Designing an antibody Fv against a bacterial DUF2442 domain-containing protein

A tryptophan on a short helix is the landmark of this site on the target, a bacterial DUF2442 domain-containing protein. Beside it run strands rich in hydrophobic side chains. All structures and binding effects here come from computation, not measurement.

Target sequence: MTTRAVSVNFDDDAMWVALEDGRTIGVPLAWFPRLLGASAEERAAVEISPFGLHWAGLDEDISLS

Starting Fv: VH: QVQLVQSGAEVKKPGSSVKVSCKASGGSSDDSIDNWVRQAPGQGLEWMGGIFQIFDATNYAQKFQGRVTITADKSTSTAYMELSSLRSEDTAVYYCARDYYDLSEGGLIESVWGQGTTVTVSS VL: QSVLTQPPSASGTPGQRVTISCSGSSSNSRFKLVNWYQQLPGTAPKLLIYDGTPRHSGVPDRFSGSKSGTSASLAISGLQSEDEADYYCAAWGRKPSGMVFGGGIKLTVL

Predicted starting complex, target first:
């Protein structure tokens, strides 16, 4: 089954990805060094698509499978 | 209750590769991280890398970058770790460990470990 | 590089309280992800404490964790002979990113 991200929120240690199916997944920022090293403003500049999450300013992509 | 069952012990020659499997029984979860940790005789635990299945994302310890490949087969609930260009110092017990994160609970809330796979590298 | 430092050994007698330390670099201080593992001889590690303080299910309350700054501690009160094991702290490091284990501490119960 394929699901999409609908929103992303951050705290100091994690990214919270809300999915269309109602789940919210906590993702340790340490898994994504470019996000871990980024400012809150840079992290917030995310583009959400059916294929995943994209940060043009960080050259970072996270697929959802 | 999830159990992780690993493939059997291996004896390998220097320069070869080993591929260790780790099968989960009792269910599958795409919100977990499957880690690989090794322990040389009389030594401590050493993280090698892992795979976060929902993101199809891998993360490798710098020491093993270029020699380790971690994959998962969701259809069989099996993760794999392959280590190439083996040396005698790669002799160790290799563990898979499945970590479940609930960051509203403050992070890692469950860690399930396989029984270990002994890999012996000798000429 | 991120490093978690533990003393190599500790000892105590039955009934005593022992405290085991874990010291990290500044890169690990941003996370609530400090975990403690017990490894009995010849077995796989077992999670005791996650995120510094909460006990994993089935862990006796004589095991307690704490975290302050870049340091974490595991305390074992009412020491018992079955507590003789190796103990590891672990956390996610920042530079380089990845899981980092402390060197482990051998606890001997005399």
């Amino acid at each position: 089954m394929t699901t999409r991200a609908v929103s992303v929120n951050f705290d100091d240690d994690a990214m919270w990805v809300a999915l269309e199916d109602g789940r919210t997944i906590g993702v340790p920022l340490a898994w994504f060094p470019r996000l871990l090293g980024a400012s809150a403003e840079e992290r917030a500049a995310v583009e959400i698509s059916p294929f995943g999450l994209h940060w043009a300013g960080l050259d970072e992509d996270i697929s959802l499978s | 209750q999830v159990q992780l069952v690993q493939s059997g012990a291996e004896v390998k020659k220097p320069g070869s590769s080993v591929k260790v499997s780790c099968k989960a029984s009792g269910g599958s979860s795409d919100d977990s991280i499957d880690n690989w940790v090794r322990q040389a005789p009389g030594q401590g635990l050493e993280w090698m890398g892992g795979i976060f299945q929902i993101f199809d994302a891998t993360n490798y310890a710098q020491k093993f970058q270029g020699r380790v490949t971690i994959t998962a087969d969701k259809s069989t609930s099996t993760a794999y770790m392959e280590l190439s260009s083996l040396r005698s110092e790669d002799t160790a017990v290799y563990y898979c460990a499945r970590d479940y994160y609930d960051l509203s609970e403050g992070g890692l809330i469950e860690s399930v470990w396989g029984q270990g796979t002994t890999v012996t590298v000798s000429s | 590089q991120s490093v978690l430092t533990q003393p190599p050994s500790a000892s105590g007698t039955p009934g005593q309280r022992v405290t085991i330390s874990c010291s990290g670099s500044s890169s690990n201080s941003r996370f609530k992800l400090v975990n403690w593992y017990q490894q009995l001889p010849g077995t796989a590690p077992k999670l005791l404490i996650y995120d510094g303080t909460p006990r994993h299910s089935g862990v006796p309350d004589r095991f307690s964790g704490s975290k302050s700054g870049t340091s974490a501690s595991l305390a074992i009160s009412g020491l018992q002979s079955e507590d003789e094991a190796d103990y590891y702290c672990a956390a996610w490091g920042r530079k380089p990113s990845g899981m980092v284990f402390g060197g482990g501490i051998k606890l001997t119960v005399l």

Numbering is sequential along each chain, not by an antibody scheme. Binder residues are marked heavy-chain or light-chain. Each step mutates the incumbent, the best design so far, and mutations carry forward only where stated.

1. Heavy-chain G50V and I54E alter CDR-H2, where the glycine grazes target Trp31 and the isoleucine rests on target Ile25 while its backbone hydrogen-bonds to Ser65. The pair makes predicted binding weaker. No reliable pose emerges, so crowding near the tryptophan and a charge on hydrophobic surface are only plausible causes.

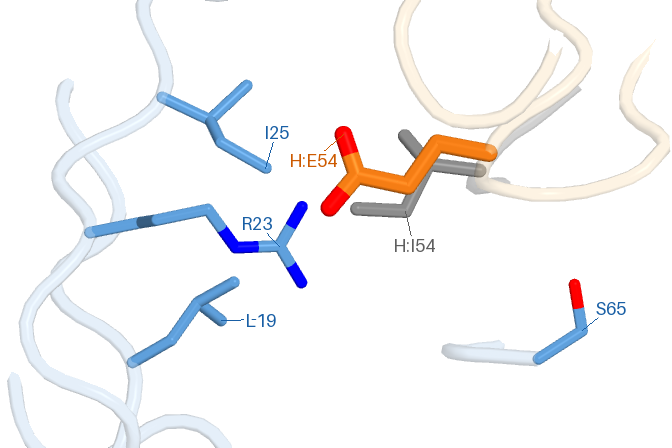
Heavy-chain I54E overlaid near target Ile25 and Ser65, with the old side chain gray, the new one orange and target residues blue. These views use one predicted model apiece and draw its polar contacts as dashes; the text follows the consensus of the predictions, so the two can differ.

2. Heavy-chain N59L replaces a contact with target Trp31, and light-chain S97F a serine skimming target Ala30 and Pro33. This binder is a comparable hit to the incumbent in the prediction. Leucine still meets target Trp31 and phenylalanine reaches Leu36, but the added contact apparently buys little.

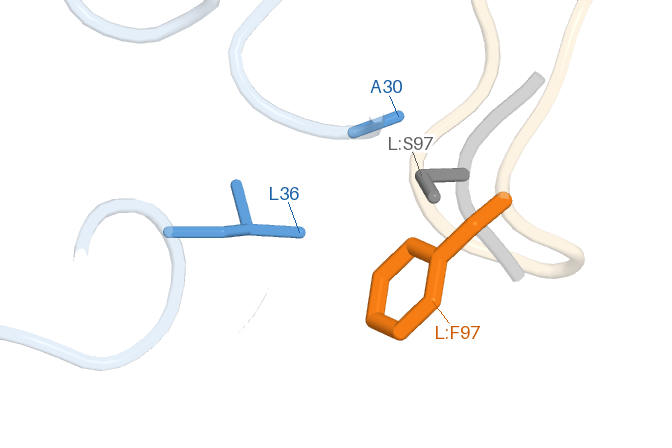
Light-chain S97F beside target Ala30 and Leu36.

3. Heavy-chain D30W and F55L replace a salt bridge to target Arg23 and a ring lying against target Val27, Ile62 and Leu64. Introduced into the incumbent, they produce a computed loss in binding. The pose is uncertain; losing the charge pair or underfilling the hydrophobic patch could be responsible.

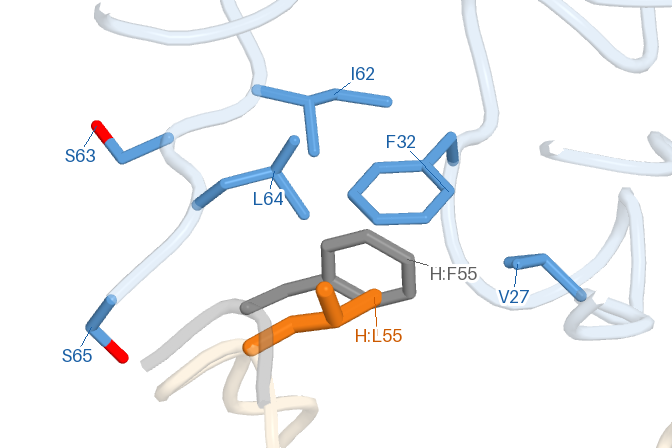
Heavy-chain F55L overlaid near target Val27, Ile62 and Leu64.

4. Heavy-chain G107R and L108F change CDR-H3 residues with no stable target contact. For predicted binding they are beneficial, and both carry forward. Arginine lies against target Trp16 and Gly26, and phenylalanine against Ile25. Covering these strands probably outweighs losses elsewhere, including the heavy-chain Asp30 salt bridge.

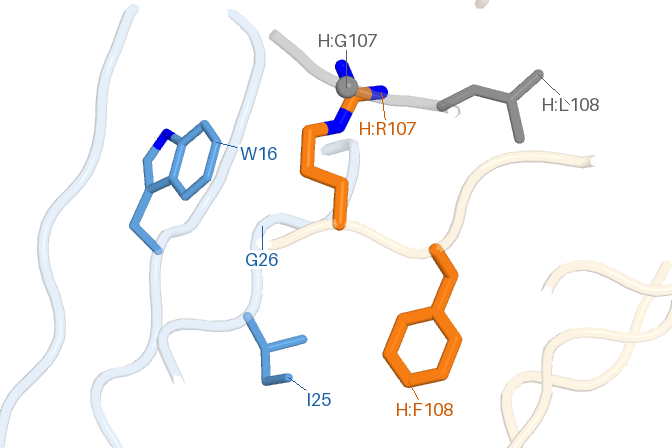
Heavy-chain G107R and L108F with target Trp16, Ile25 and Gly26.

5. Heavy-chain A57W and T58Q replace an alanine against target Phe32 and a threonine brushing target Trp31. From what the model says, they likely diminish binding. The new tryptophan adds target Ile62, Leu64 and a hydrogen bond to the Ser63 backbone, but the pose shifts and CDR-H3 loses contacts. Bulk in one loop may unseat another.

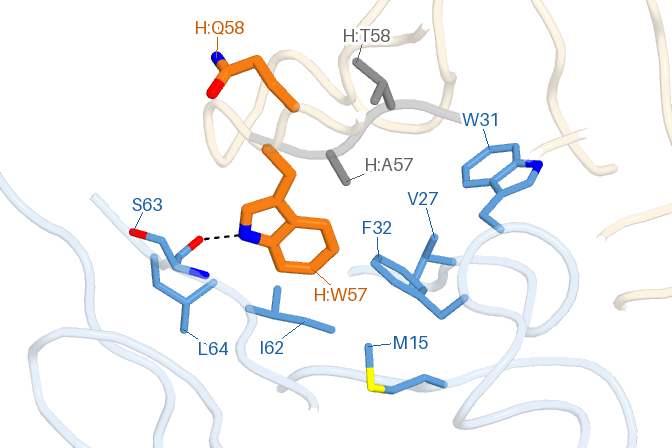
Heavy-chain A57W and T58Q with target Trp31, Phe32, Ile62 and Leu64.

6. Heavy-chain I51L changes a residue grazing target Trp31, and light-chain R30K an arginine salt-bridged to target Asp13. The predicted effect is unfavorable. Leucine stays marginal, while lysine only skims target Asp12 and Asp13. The lost bridge is a likely cause: keeping a charge need not keep its geometry.

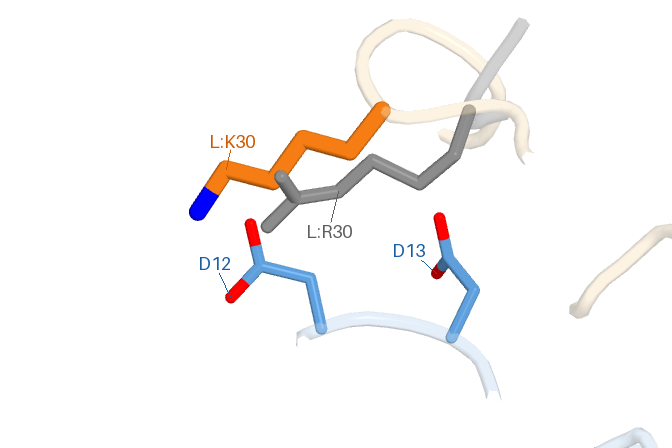
Light-chain R30K near target Asp12 and Asp13.

7. Heavy-chain G106L and R107F replace a glycine whose backbone pairs with target Gly26 and the arginine on target Trp16 and Gly26. They make modelled binding weaker. In a shifted pose, leucine meets target Trp16, Gly26 and Pro28, but phenylalanine finds no lasting partner. The backbone bond passes to heavy-chain Leu103, suggesting a less suitable loop arrangement.

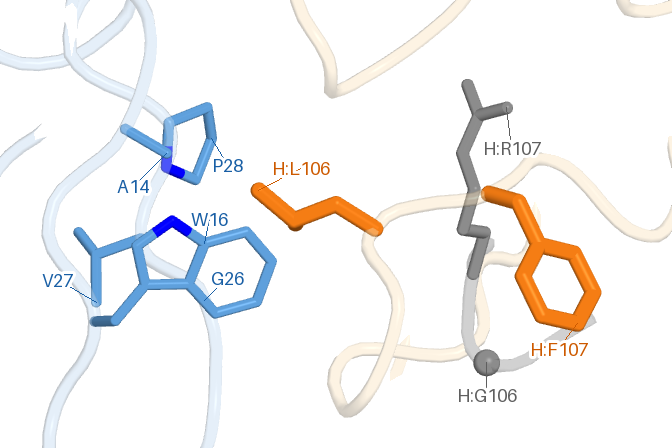
Heavy-chain G106L and R107F with target Trp16, Gly26 and Pro28.

8. Heavy-chain F55M and T58V change the ring now touching target Val17, Ile25, Val27, Phe32, Ile62 and Leu64, and the threonine brushing target Trp31. The result is a weaker predicted hit than the incumbent. Valine remains peripheral, and methionine keeps only target Val27, Ile62 and Leu64. A flexible chain probably fills this patch less well than a ring.

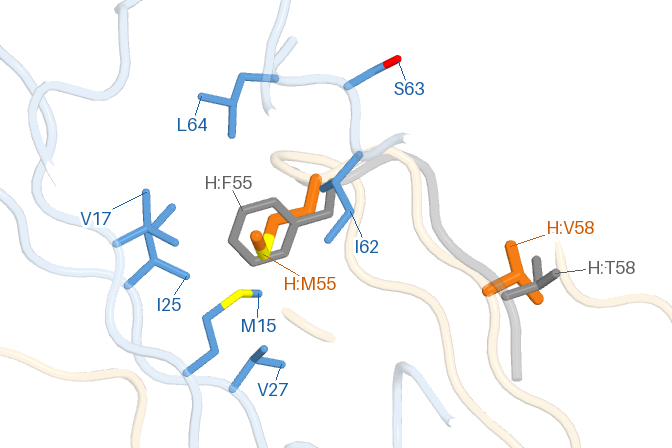
Heavy-chain F55M and T58V with target Val27, Ile62 and Leu64.

9. Heavy-chain F52V and N59Y alter two neighbors of target Trp31; the first also touches target Val27, and the second hydrogen-bonds to the target's Ala30 backbone. They produce a large predicted loss in binding. With no dependable pose, one can only suspect a gap at one position and crowding at the other.

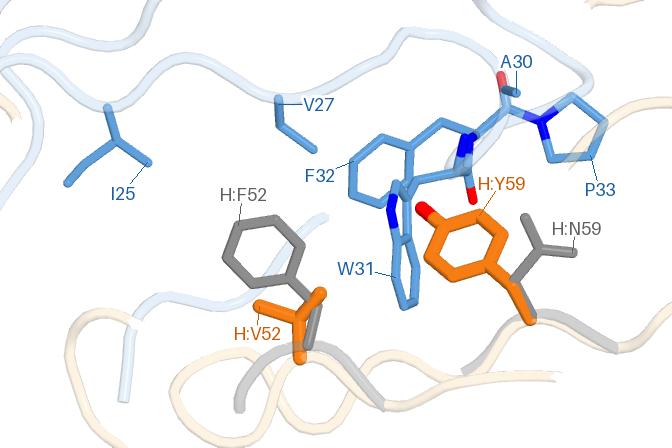
Heavy-chain F52V and N59Y overlaid near target Val27, Ala30 and Trp31.

10. Heavy-chain F52W and F55T replace the ring on target Val27 and Trp31 and the ring on the adjoining hydrophobic patch. For computed binding they are strongly detrimental. No trustworthy pose results. Threonine is probably too small and polar for the patch, and tryptophan may be too bulky for its place.

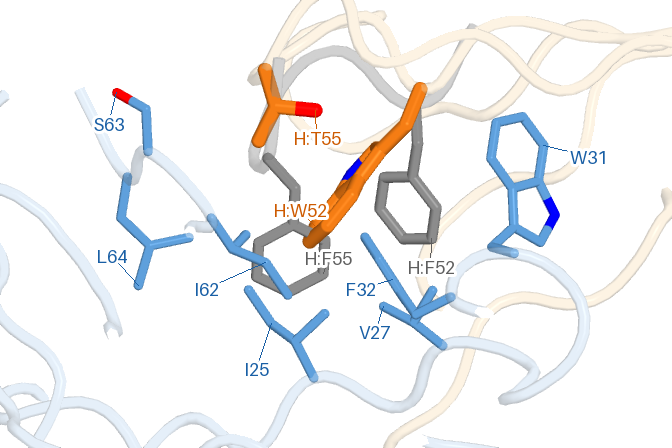
Heavy-chain F52W and F55T with target Val27, Trp31 and Ile62.

11. Heavy-chain F52I, D102T and S104K change that same ring on target Val27 and Trp31, plus two residues without steady contacts. The model says they likely enhance binding, and all three are kept. Isoleucine retains both partners, so an aromatic side chain seems unnecessary here. Threonine grazes target Trp16 and Thr24, lysine stays free, and heavy-chain Asp30 regains target Arg23. No single mutation can take the credit.

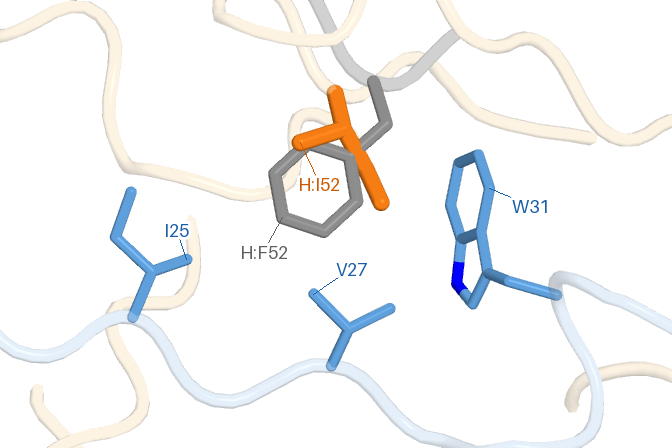
Heavy-chain F52I with target Ile25, Val27 and Trp31.

12. Heavy-chain I54S, Y101M and T102V come next. On the target, the isoleucine touches Ile25 and Leu64, the tyrosine lies on Trp16 and pairs backbones with Gly26, and the threonine skims Trp16 and Thr24. The prediction is unfavorable. Serine keeps the backbone bonds to target Ser65 but loses the hydrophobic contacts; methionine reaches target Pro28 but loses the backbone pairing; valine stays marginal. Either loss could matter.

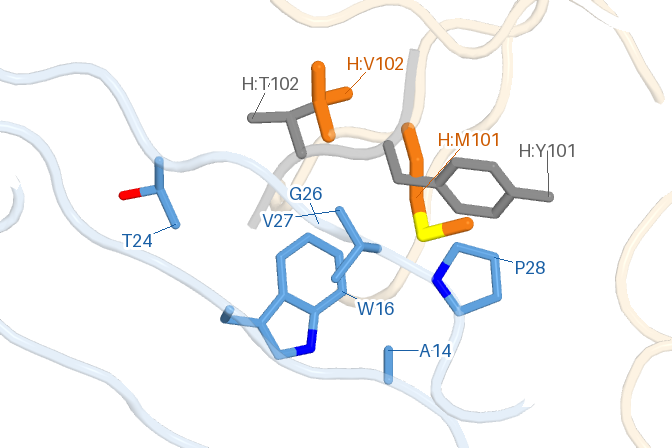
Heavy-chain Y101M and T102V with target Trp16, Gly26 and Pro28.

13. Heavy-chain S29E and T102M replace a serine without a stable contact and the threonine skimming target Trp16 and Thr24. They leave expected binding about the same. Glutamate finds no partner and methionine only brushes target Trp16, so both are probably too peripheral in this pose to matter.

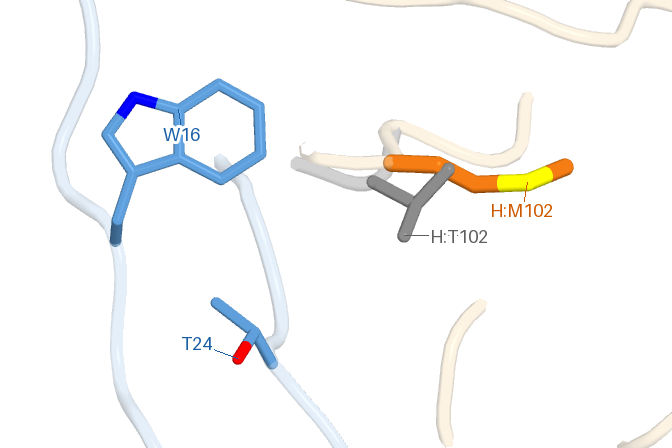
Heavy-chain T102M near target Trp16 and Thr24.

14. Heavy-chain Y101L changes the tyrosine on target Trp16 and Gly26, and light-chain S97G a serine hydrogen-bonded to the target's Ala30 backbone. This binder is a stronger predicted hit and becomes the incumbent. Glycine gives up its hydrogen bond, while leucine adds target Pro28. Unlike the earlier methionine, it also preserves the backbone pairing with target Gly26, which may be the useful difference.

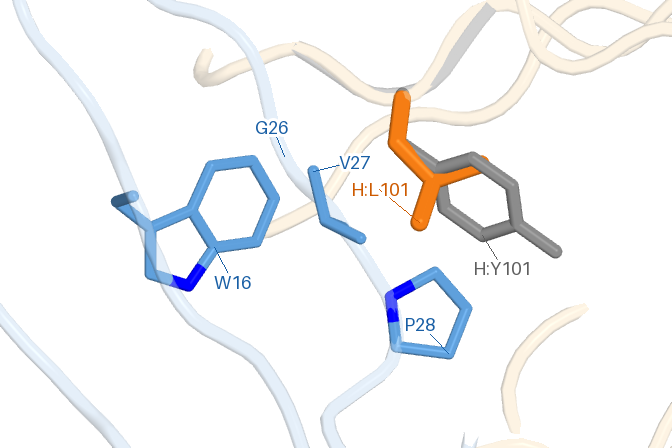
Heavy-chain Y101L with target Trp16, Gly26 and Pro28.

15. Heavy-chain D30I comes with light-chain L33H and W92L. On the target, the aspartate pairs with Arg23, the leucine touches Asp13 and Pro28, and the tryptophan covers Pro28, Ala30 and Trp31. Together they produce a large computed loss in binding. Isoleucine is unengaged, histidine finds target Asp11 and Trp16, and the new leucine meets target Asp13 and Pro28. These contacts apparently cannot replace the salt bridge and the hold on the helix.

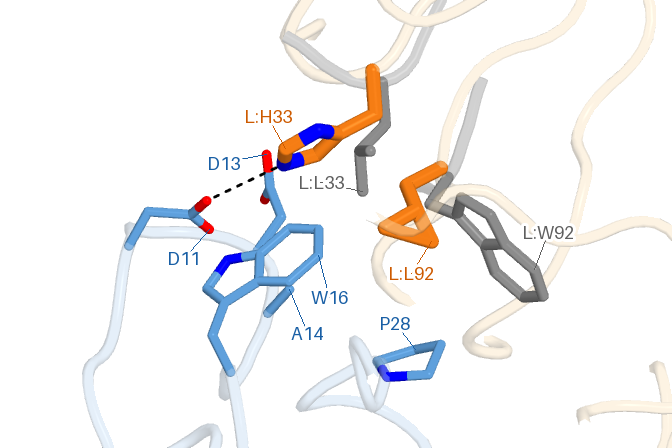
Light-chain W92L and L33H with target Asp11, Asp13, Trp16 and Pro28.

16. Heavy-chain G50H and R107Y join light-chain R30K. The glycine grazes target Trp31, the heavy-chain arginine now bridges target Asp11 and Asp13 while lying on Trp16, and the light-chain arginine just brushes target Asp12. For predicted binding the set is strongly detrimental. The pose is unresolved, but lost salt bridges and crowding near target Trp31 are reasonable suspects.

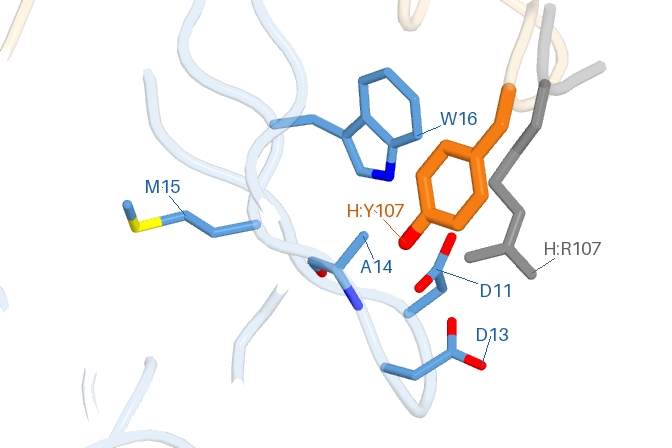
Heavy-chain R107Y overlaid near target Asp11, Asp13 and Trp16.

17. Heavy-chain I33L changes a contact with target Pro28 and Trp31, and light-chain F31A a ring with no steady target partner. By the model's account they likely enhance binding, and both are kept. Leucine has the same partners and alanine none, so local contacts don't explain the gain. Hydrogen bonds gained elsewhere may contribute: heavy-chain Lys74 to target Ser65, and heavy-chain Leu103 to target Thr24 through their backbones.

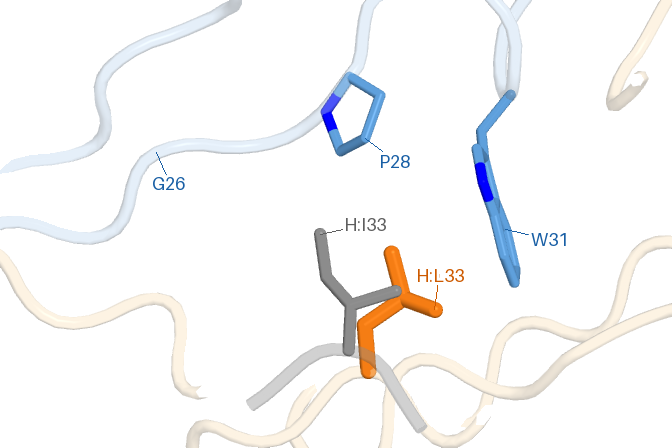
Heavy-chain I33L with target Pro28 and Trp31.

The best design is the one from step 17, predicted to bind far better than the start. It carries heavy-chain I33L, F52I, Y101L, D102T, S104K, G107R and L108F, with light-chain F31A and S97G.

Final Fv: VH: QVQLVQSGAEVKKPGSSVKVSCKASGGSSDDSLDNWVRQAPGQGLEWMGGIIQIFDATNYAQKFQGRVTITADKSTSTAYMELSSLRSEDTAVYYCARDYLTLKEGRFIESVWGQGTTVTVSS VL: QSVLTQPPSASGTPGQRVTISCSGSSSNSRAKLVNWYQQLPGTAPKLLIYDGTPRHSGVPDRFSGSKSGTSASLAISGLQSEDEADYYCAAWGRKPGGMVFGGGIKLTVL

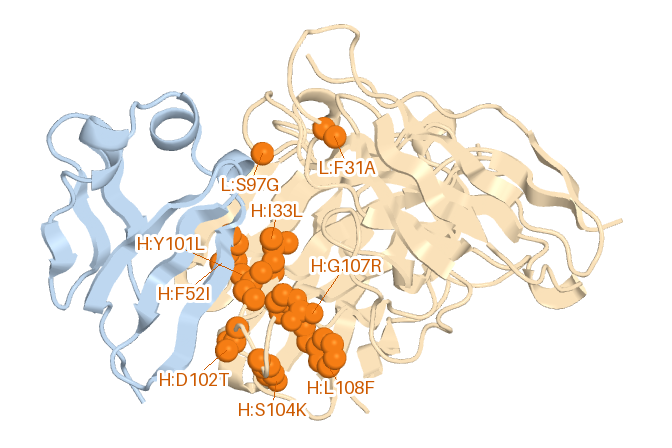
The final complex, with the target pale blue, the binder pale orange and side chains that differ from the start as orange spheres.

What does this target want? Mutations always come in groups here, so preferences at single positions are inferences. The predictions favor a hydrophobic collar around target Trp31, with medium aliphatic side chains at heavy-chain 33 and 52 and tryptophan at light-chain 92, flanked by heavy-chain Asn59. For the patch at target Val27, Ile62 and Leu64, they favor heavy-chain Ile54 and the full ring of heavy-chain Phe55.

They also favor backbone pairing, from heavy-chain Leu101, Leu103 and Ile54 to target Gly26, Thr24 and Ser65 respectively. Charge appears useful where it has a partner: heavy-chain Asp30 opposite target Arg23, and heavy-chain Arg107, which reaches target Trp16, Asp11 and Asp13 in intermediate designs, though it is not among the final main contacts.

The predictions argue against bulk at heavy-chain 50, 57 and 106, polar side chains at heavy-chain 54, and giving up the rings at heavy-chain 55 or light-chain 92. Extra local contacts appear to be a poor trade when they shift the pose and disturb CDR-H3.